# Reading a minibinder's interface with RsfS

The starting design is a 74-residue minibinder with three helices and no confidently modelled position on its target, ribosomal silencing factor RsfS from an Anaerolineae bacterium. All structures and outcomes here come from computation, and none from measurement.

Target: MTTPVQEQKTVAAGAAGAASLTSTELAHKIIDLVEDKQASNITLLDLRQISVLADYFVICTSESDRQTAAIVDSVAMDLKRGGTRPLNPAEGGKGAGWTLLDFADVVLHVFDPTTRQFYNLEELWKDAPVVVKIQ

Starting design: MESEVKALIEELKKVVKKYAESGGSREYYIELLEVLMKIFKNNPNISEEDKEEIKEIFRESREISREAARKLQQ

The two are predicted to dock like this:
């Protein structure tokens, strides 16, 4: 009854059948897109060895709702053009300083500064390697 | 010890299912992360078996969400 699906490792998940991105490539693409929109404190967590929620978290800080919308729209539109869609609508729920885009193997978290400090996802997953850290 | 962790894991299952069925509602995602924080903050010695159960909950949920997203795209 308890079935840990250890044998089905989707290391190249995120690739759709048409020359798609691996989860690692998708994560780095998202990093580039959020950086282009001036997000700060950009952190890429490699969760593959602890594999609780995803292969990677991209975590970044936005200073305003307008900047958050720009970041989210840019990431969603660019990846949609490449055939990758999030599992959740970006406009779900009223923003309390935390917006997420769930691409299954990679999850983008956009926080305002206060909410980022409150949830402190980096501490929750402190055993995950930090692959990228951009101030 | 085991009853508290098992209860939180059962709560996590329910919230993760709500998240998947809602099409990825942010409010349910916030709720599931809050349950995760309770599990790990209140139980620093959580067993590897319970960690694996948590991982499986999320893997199953992602499969549900992928199927739902595929249907919307047709």
């Amino acid at each position: 009854m308890t079935t840990p699906v250890q044998e089905q490792k989707t290391v190249a998940a995120g690739a759709a059948g048409a020359a798609s991105l691996t989860s690692t490539e998708l994560a780095h693409k998202i990093i580039d897109l959020v950086e282009d929109k001036q997000a700060s404190n950009i952190t890429l967590l490699d969760l593959r060895q602890i594999s609780v929620l995803a292969d990677y978290f991209v975590i970044c800080t936005s200073e305003s709702d307008r900047q958050t919308a720009a970041i989210v729209d840019s990431v969603a539109m660019d990846l949609k053009r490449g055939g990758t869609r999030p599992l959740n609508p970006a406009e779900g729920g009223k923003g309390a300083g935390w917006t997420l885009l769930d691409f299954a193997d990679v999850v983008l978290h956009v926080f305002d500064p206060t909410t980022r400090q409150f949830y402190n996802l980096e501490e929750l997953w402190k055993d995950a390697p930090v692959v990228v850290k951009i101030q | 010890m085991e009853s508290e962790v098992k209860a939180l894991i059962e709560e996590l299952k329910k919230v993760v299912k709500k998240y998947a069925e809602s099409g990825g509602s942010r409010e349910y995602y916030i709720e599931l992360l809050e349950v995760l924080m309770k599990i790990f903050k209140n139980n620093p010695n959580i067993s590897e078996e319970d960690k694996e159960e948590i991982k499986e909950i999320f893997r199953e949920s992602r499969e549900i969400s992928r199927e739902a997203a595929r249907k919307l795209q047709q």

Each trial mutates the parent, meaning the best binder so far. Residues belong to the binder unless assigned to the target.

## Trial 1

Problem: Do L36F, F58Y and Q73M strengthen or weaken the complex?

Solution: They weaken it, by prediction. Helices 2 and 3 gain aromatic bulk, but neither version docks convincingly, so contacts cannot say why.

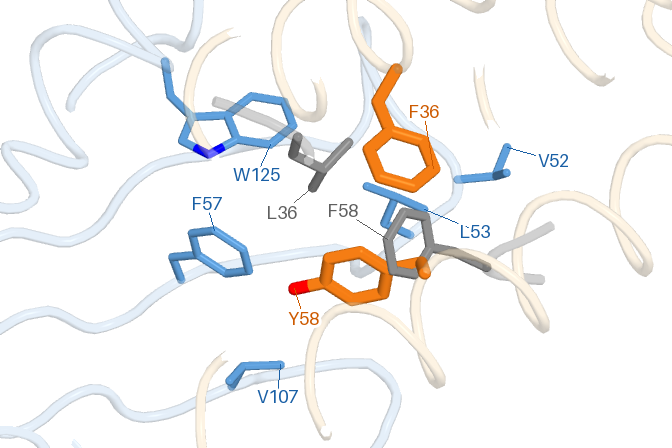
F58Y and L36F near target V52, L53 and W125, with old side chains gray, new ones orange and target residues blue. In every panel, a dashed line is a polar contact in that particular model; the description keeps to bonds found in a majority of the models.

## Trial 2

Problem: How do L33F and E52R affect recognition of the target?

Solution: Predicted recognition looks essentially the same. F33 in helix 2 rests against target L124, while R52 finds no lasting partner. The starting design remains the parent.

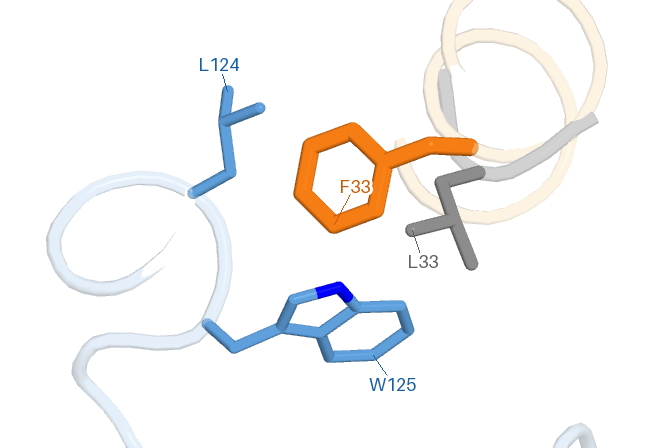
L33F near target L124 and W125, with the old binder overlaid on the new pose.

## Trial 3

Problem: Y19L, F40Y and E60L would impair recognition. True?

Solution: True, in the prediction. Each helix takes one mutation, but the placement stays uncertain and offers no explanation.

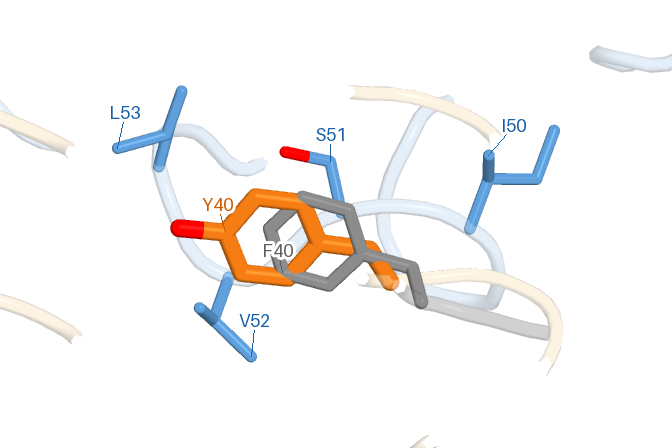
F40Y near target I50, V52 and L53, with the old binder overlaid on the new pose.

## Trial 4

Problem: Do S65R and Q73N strengthen or weaken the complex?

Solution: They greatly strengthen the modelled complex and are carried forward. A defined pose emerges. R65 forms a salt bridge with target D102, hydrogen-bonds to the backbone of target L53 and A104, and lies against target L87. N73 hydrogen-bonds to the backbone of target R85. Either or both may anchor helix 3.

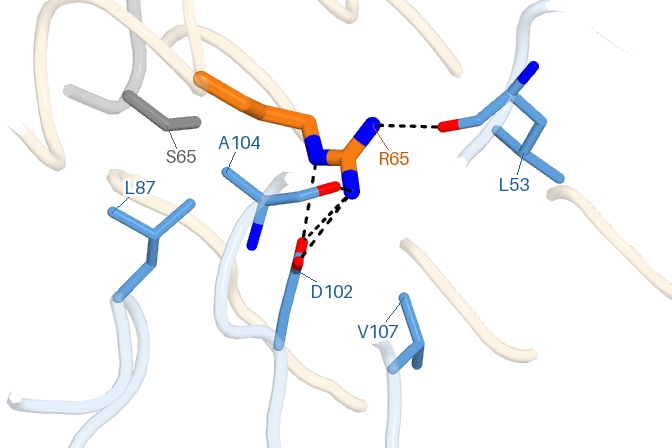
S65R among target L53, L87, D102 and A104.

## Trial 5

Problem: What do L33A and R62D do to recognition?

Solution: Predicted recognition suffers. L33 nestles against target W98, L121 and W125, which alanine cannot reach. R62 pairs with target D55 and D105, whereas aspartate brings the same charge as those acids. R66 picks up target D55, apparently without making up the losses.

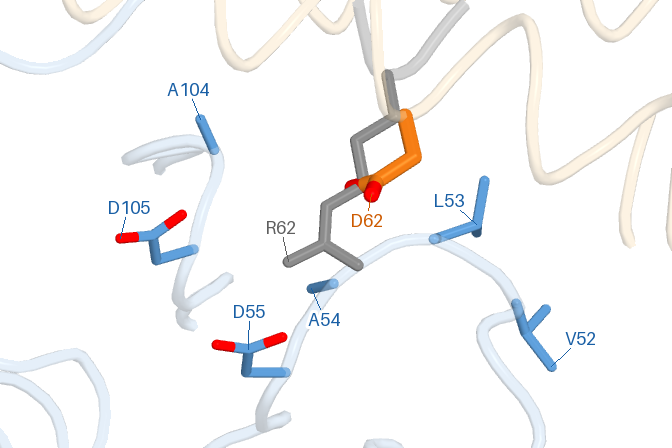
R62D near target V52, D55 and D105.

## Trial 6

Problem: R65S and A68L would impair recognition. True?

Solution: Not true; predicted recognition improves greatly, and this becomes the parent. Serine surrenders the arginine's polar bonds, keeping contact with target A104. L68 settles against target L87, which alanine only grazes. Y29, I30 and L32 gain packing on target D102, L100 and L53 respectively, though contacts with target H109 and L121 lapse. A better overall fit may outweigh a salt bridge.

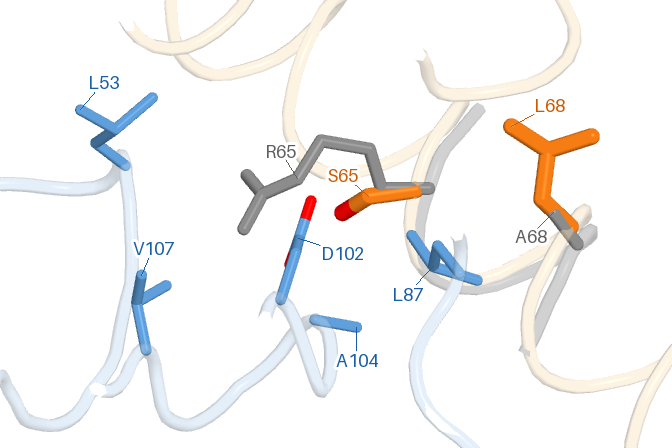
R65S and A68L near target L87, D102 and A104.

## Trial 7

Problem: Do K14E, E27R and A69L strengthen or weaken the complex?

Solution: They are predicted to weaken it severely. E14 and R27 hold no target residue. L69 presses on target L87, while I30 loses target L100 and M37 loses target W98. Added bulk on helix 3 may unseat helix 2.

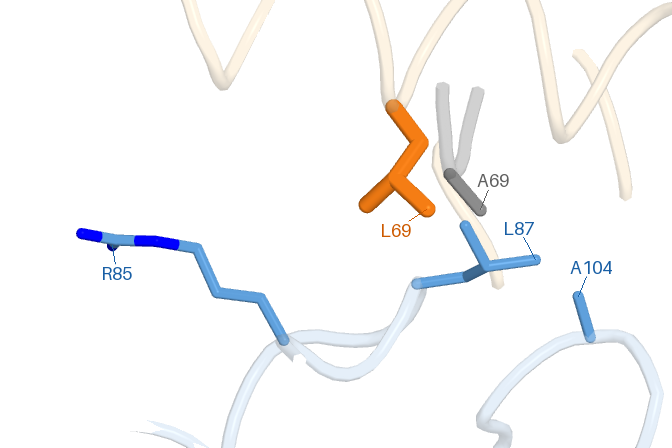
A69L beside target R85, L87 and A104.

## Trial 8

Problem: How does recognition respond to G24T and A69L?

Solution: Computed recognition suffers badly. T24, replacing a flexible loop glycine, meets target D102, and Y29 loses that contact. L69 reaches target L87, F103 and A104, but I30 and M37 lose the same partners as before. Suspicion falls on the shared A69L, though it is never tested alone.

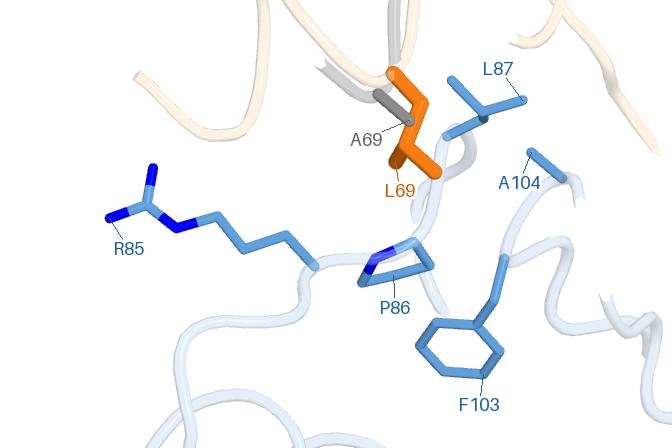
A69L against target L87, F103 and A104.

## Trial 9

Problem: R26N and L72A would impair recognition. True?

Solution: Not true; predicted recognition stays about steady, and the parent stands. R26 hydrogen-bonds to the backbone of target E91, while N26 uses that of target P89 and L100. A72 gives up most packing on target R85 and L87. The new bonds may offset that loss.

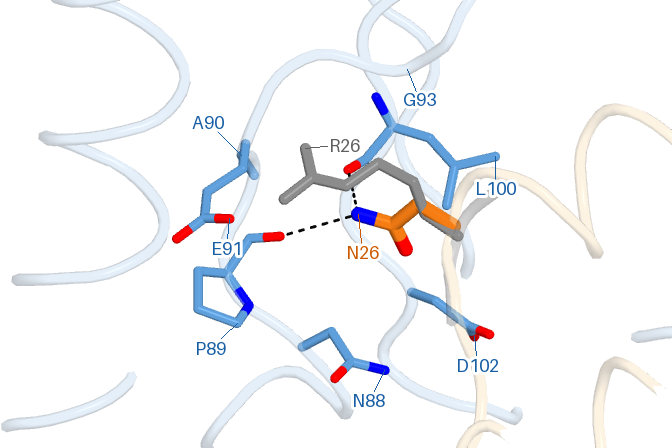
R26N near target P89, E91 and L100.

## Trial 10

Problem: Do I30T and L72Y strengthen or weaken the complex?

Solution: They sharply weaken the modelled complex, leaving no reliable pose. I30 covers target W98 and L100, a greasy surface less suited to threonine. Tyrosine may also be too large where L72 meets target R85 and L87.

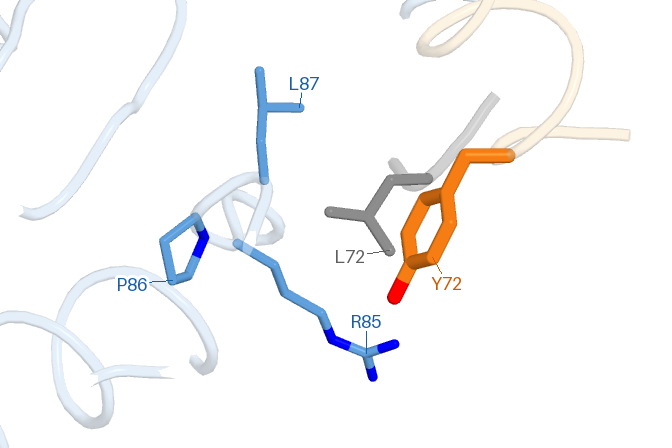
L72Y near target R85 and L87, with the variant overlaid on the parent's pose.

## Trial 11

Problem: What is the effect of Y29A and E34K on recognition?

Solution: Predicted recognition suffers heavily, and docking becomes uncertain. Alanine removes a ring that spans target L53, L100, D102 and V107. Lysine reverses the charge of E34, which hydrogen-bonds to target Y119. Either could loosen helix 2.

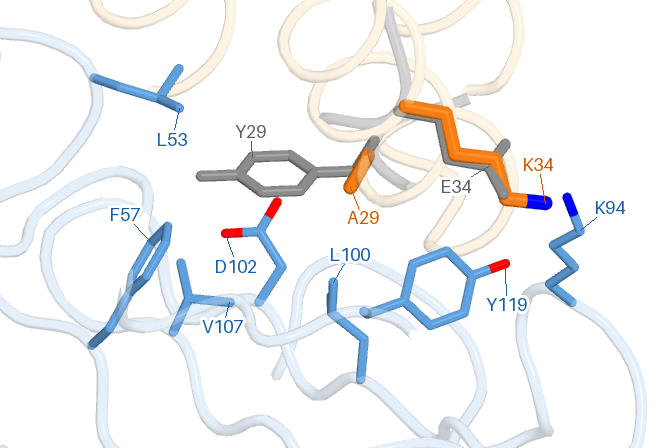
Y29A and E34K near target K94, L100, D102 and Y119, with the variant overlaid on the parent's pose.

## Trial 12

Problem: R62K and Q74D would impair recognition. True?

Solution: True, and the predicted loss is large, with no dependable pose. Q74, at the chain's end, has no steady partner, so R62K is the likelier cause. Lysine keeps the charge but lacks the branched tip with which arginine engages target D55, D105 and the V52 backbone together.

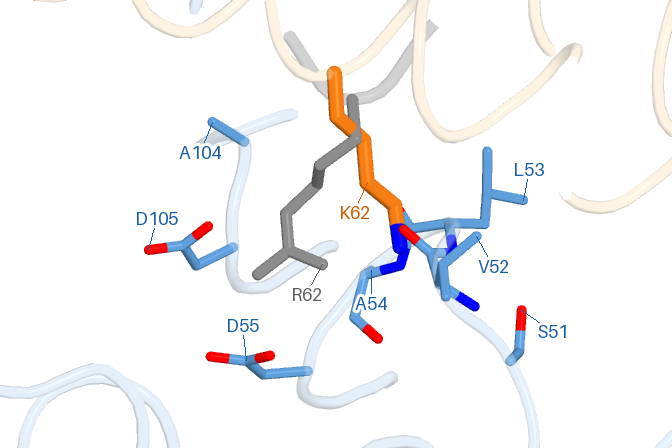
R62K near target V52, D55 and D105, with the variant overlaid on the parent's pose.

## Trial 13

Problem: Do Y19T and K55R strengthen or weaken the complex?

Solution: They weaken it greatly, by prediction. Y19 in helix 1 hydrogen-bonds to target D102, and threonine seems too short to do so. R55 gains target S51, but Y29, I30 and E34 each lose an interaction, suggesting that helix 2 shifts.

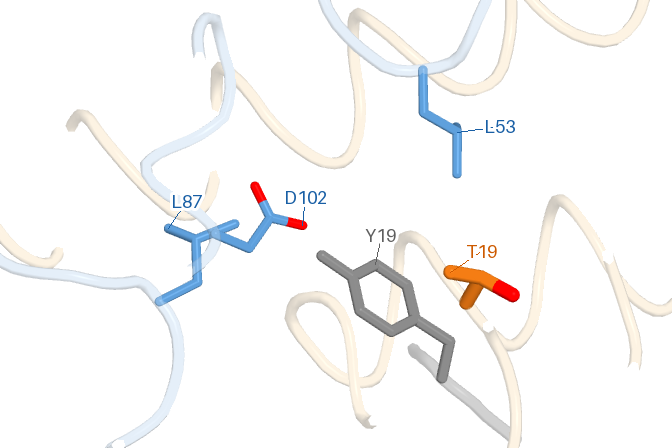
Y19T near target L53, L87 and D102.

## Trial 14

Problem: How do R26L and R66K change recognition?

Solution: Modelled recognition suffers greatly. L26 touches target N88 and E91, but its side chain cannot hydrogen-bond to the backbone as arginine and asparagine do. K66 loses the salt bridge to target D105. Both losses plausibly contribute.

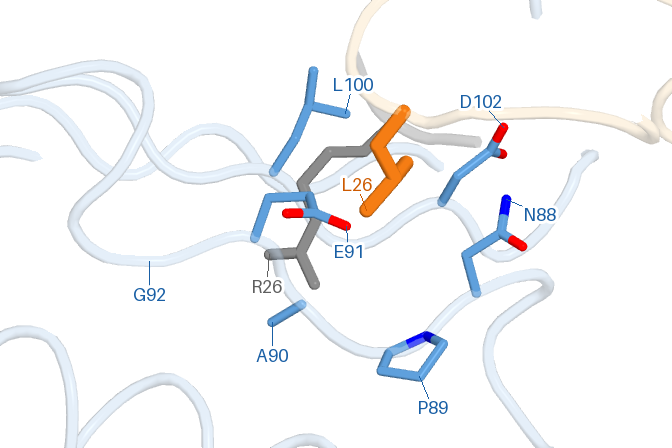
R26L near target N88, E91 and L100.

## Trial 15

Problem: Y19F, I30E and L68K would impair recognition. True?

Solution: True; the prediction is far poorer. F19 lacks the hydroxyl that bonds to target D102. E30 brings charge against target W98 and hydrogen-bonds to target Y119, which E34 loses. K68 only brushes target L87. Blame cannot be divided among the three.

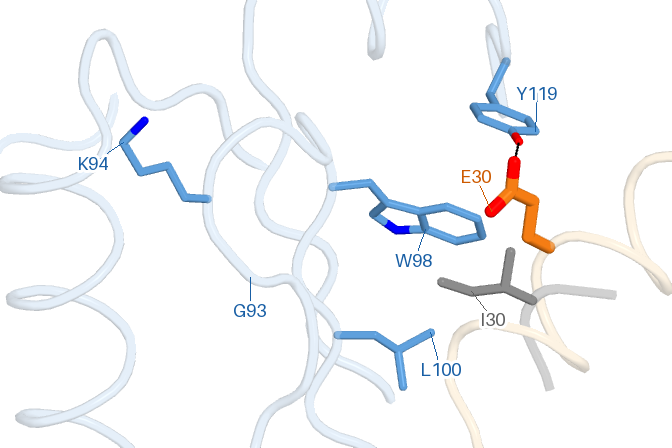
I30E near target W98, L100 and Y119.

## Trial 16

Problem: Do E27R, M37I and K55D strengthen or weaken the complex?

Solution: They strengthen the predicted complex and are carried forward. The contacts do not explain why. R27 has no steady partner, position 55 still only skims target V52, and I37 touches the aromatic patch around target Y119 less than methionine does.

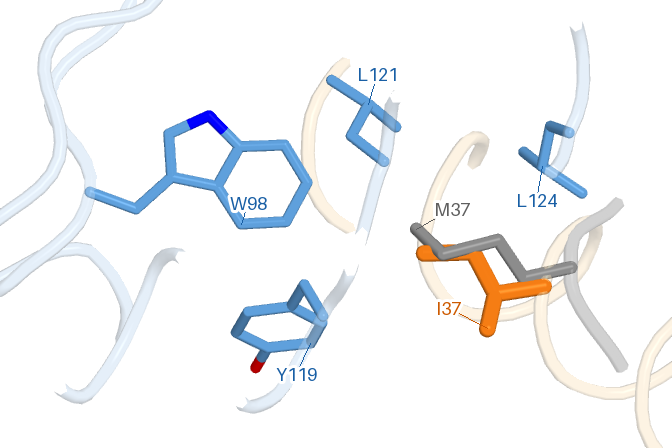
M37I near target W98, Y119, L121 and L124.

## Trial 17

Problem: What happens to recognition with F40H, S65R and A69L?

Solution: Predicted recognition suffers badly. The more polar H40 still meets target L124. R65 recovers its salt bridge with target D102, L69 lodges against target L87 and F103, and Y29 loses target D102. Crowding along helix 3 is a plausible cause.

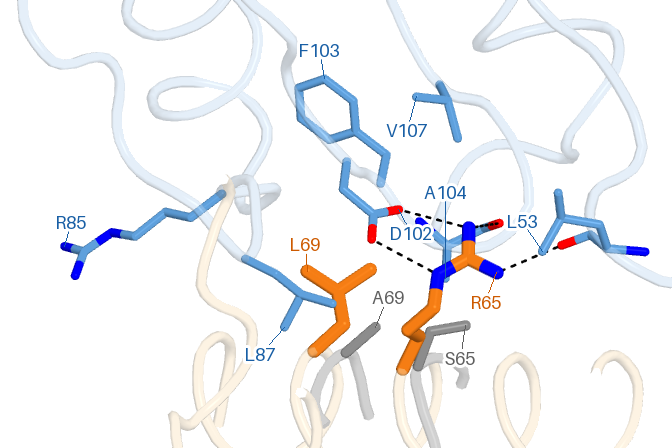
S65R and A69L near target L87, D102, F103 and A104.

## Trial 18

Problem: Y29F and R66E would impair recognition. True?

Solution: True, and severely so in the model. Without its hydroxyl, the ring at 29 leaves target D102 for target F57, W98 and H109. E66 replaces a salt bridge with like charge beside target D105. E34 also loses target Y119.

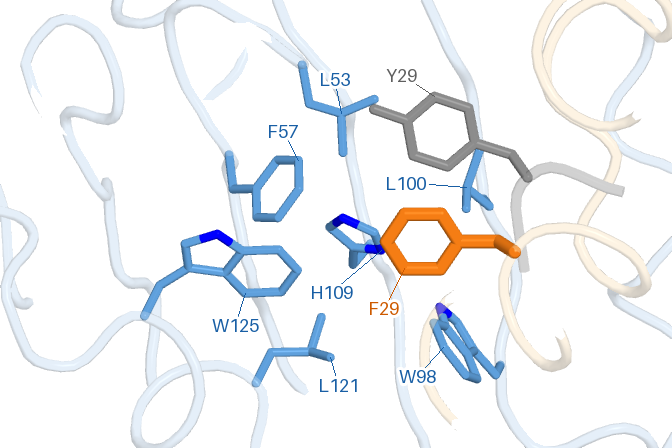
Y29F among target F57, W98, L100 and H109.

## Trial 19

Problem: Do S22Q and L33Y strengthen or weaken the complex?

Solution: They greatly weaken the computed complex. Q22 loses the backbone hydrogen bond to target N88. Y33 trades leucine's partners, target W98 and W125, for target Y119, L121 and L124. Y19 and Y29 both lose target D102, suggesting a displaced binder.

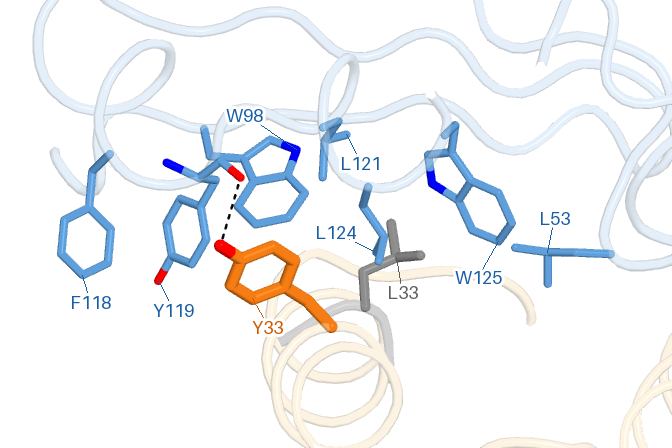
L33Y among target W98, Y119, L124 and W125.

## What the target wants

The best design comes from trial 16 and differs from the start by E27R, M37I, K55D, A68L and Q73N. Its prediction is far better, with a confident interface.

Final design: MESEVKALIEELKKVVKKYAESGGSRRYYIELLEVLIKIFKNNPNISEEDKEEIDEIFRESREISRELARKLNQ

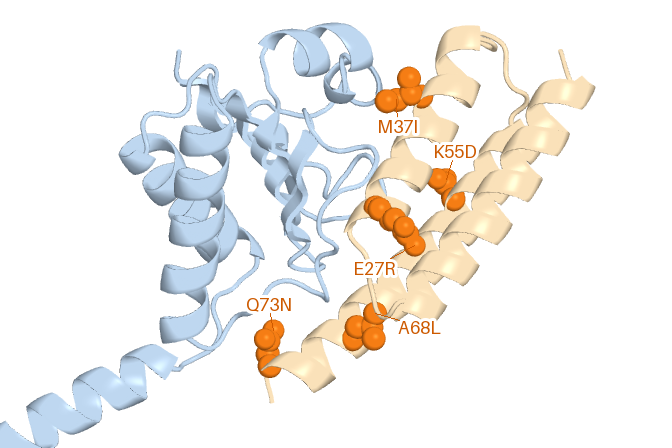
The final complex, with the target pale blue, the binder pale orange and side chains that differ from the start as orange spheres.

Since mutations come in groups, preferences at single positions are inferences. On helix 2, the predictions favor tyrosine at 29 over target L100 and D102, and medium-sized hydrophobic residues at 30 and 33 against target W98. L32, L36 and F40 extend this surface to target L53, L124 and W125.

Around it, they favor precise polar partners: Y19 for target D102, S22 for target N88, a hydrogen-bond donor at 26 for the target's P89–E91 loop, and E34 for target K94 and Y119.

On helix 3, they favor arginines at 62 and 66 facing target D55 and D105, leucine at 68 on target L87, and small residues at 65 and 69. F58 covers target V52 and L53, while L72 and N73 meet target R85.

They disfavor acids or lysines at 62 and 66, polar replacements at 30, and extra bulk at 69, even when that bulk adds contacts.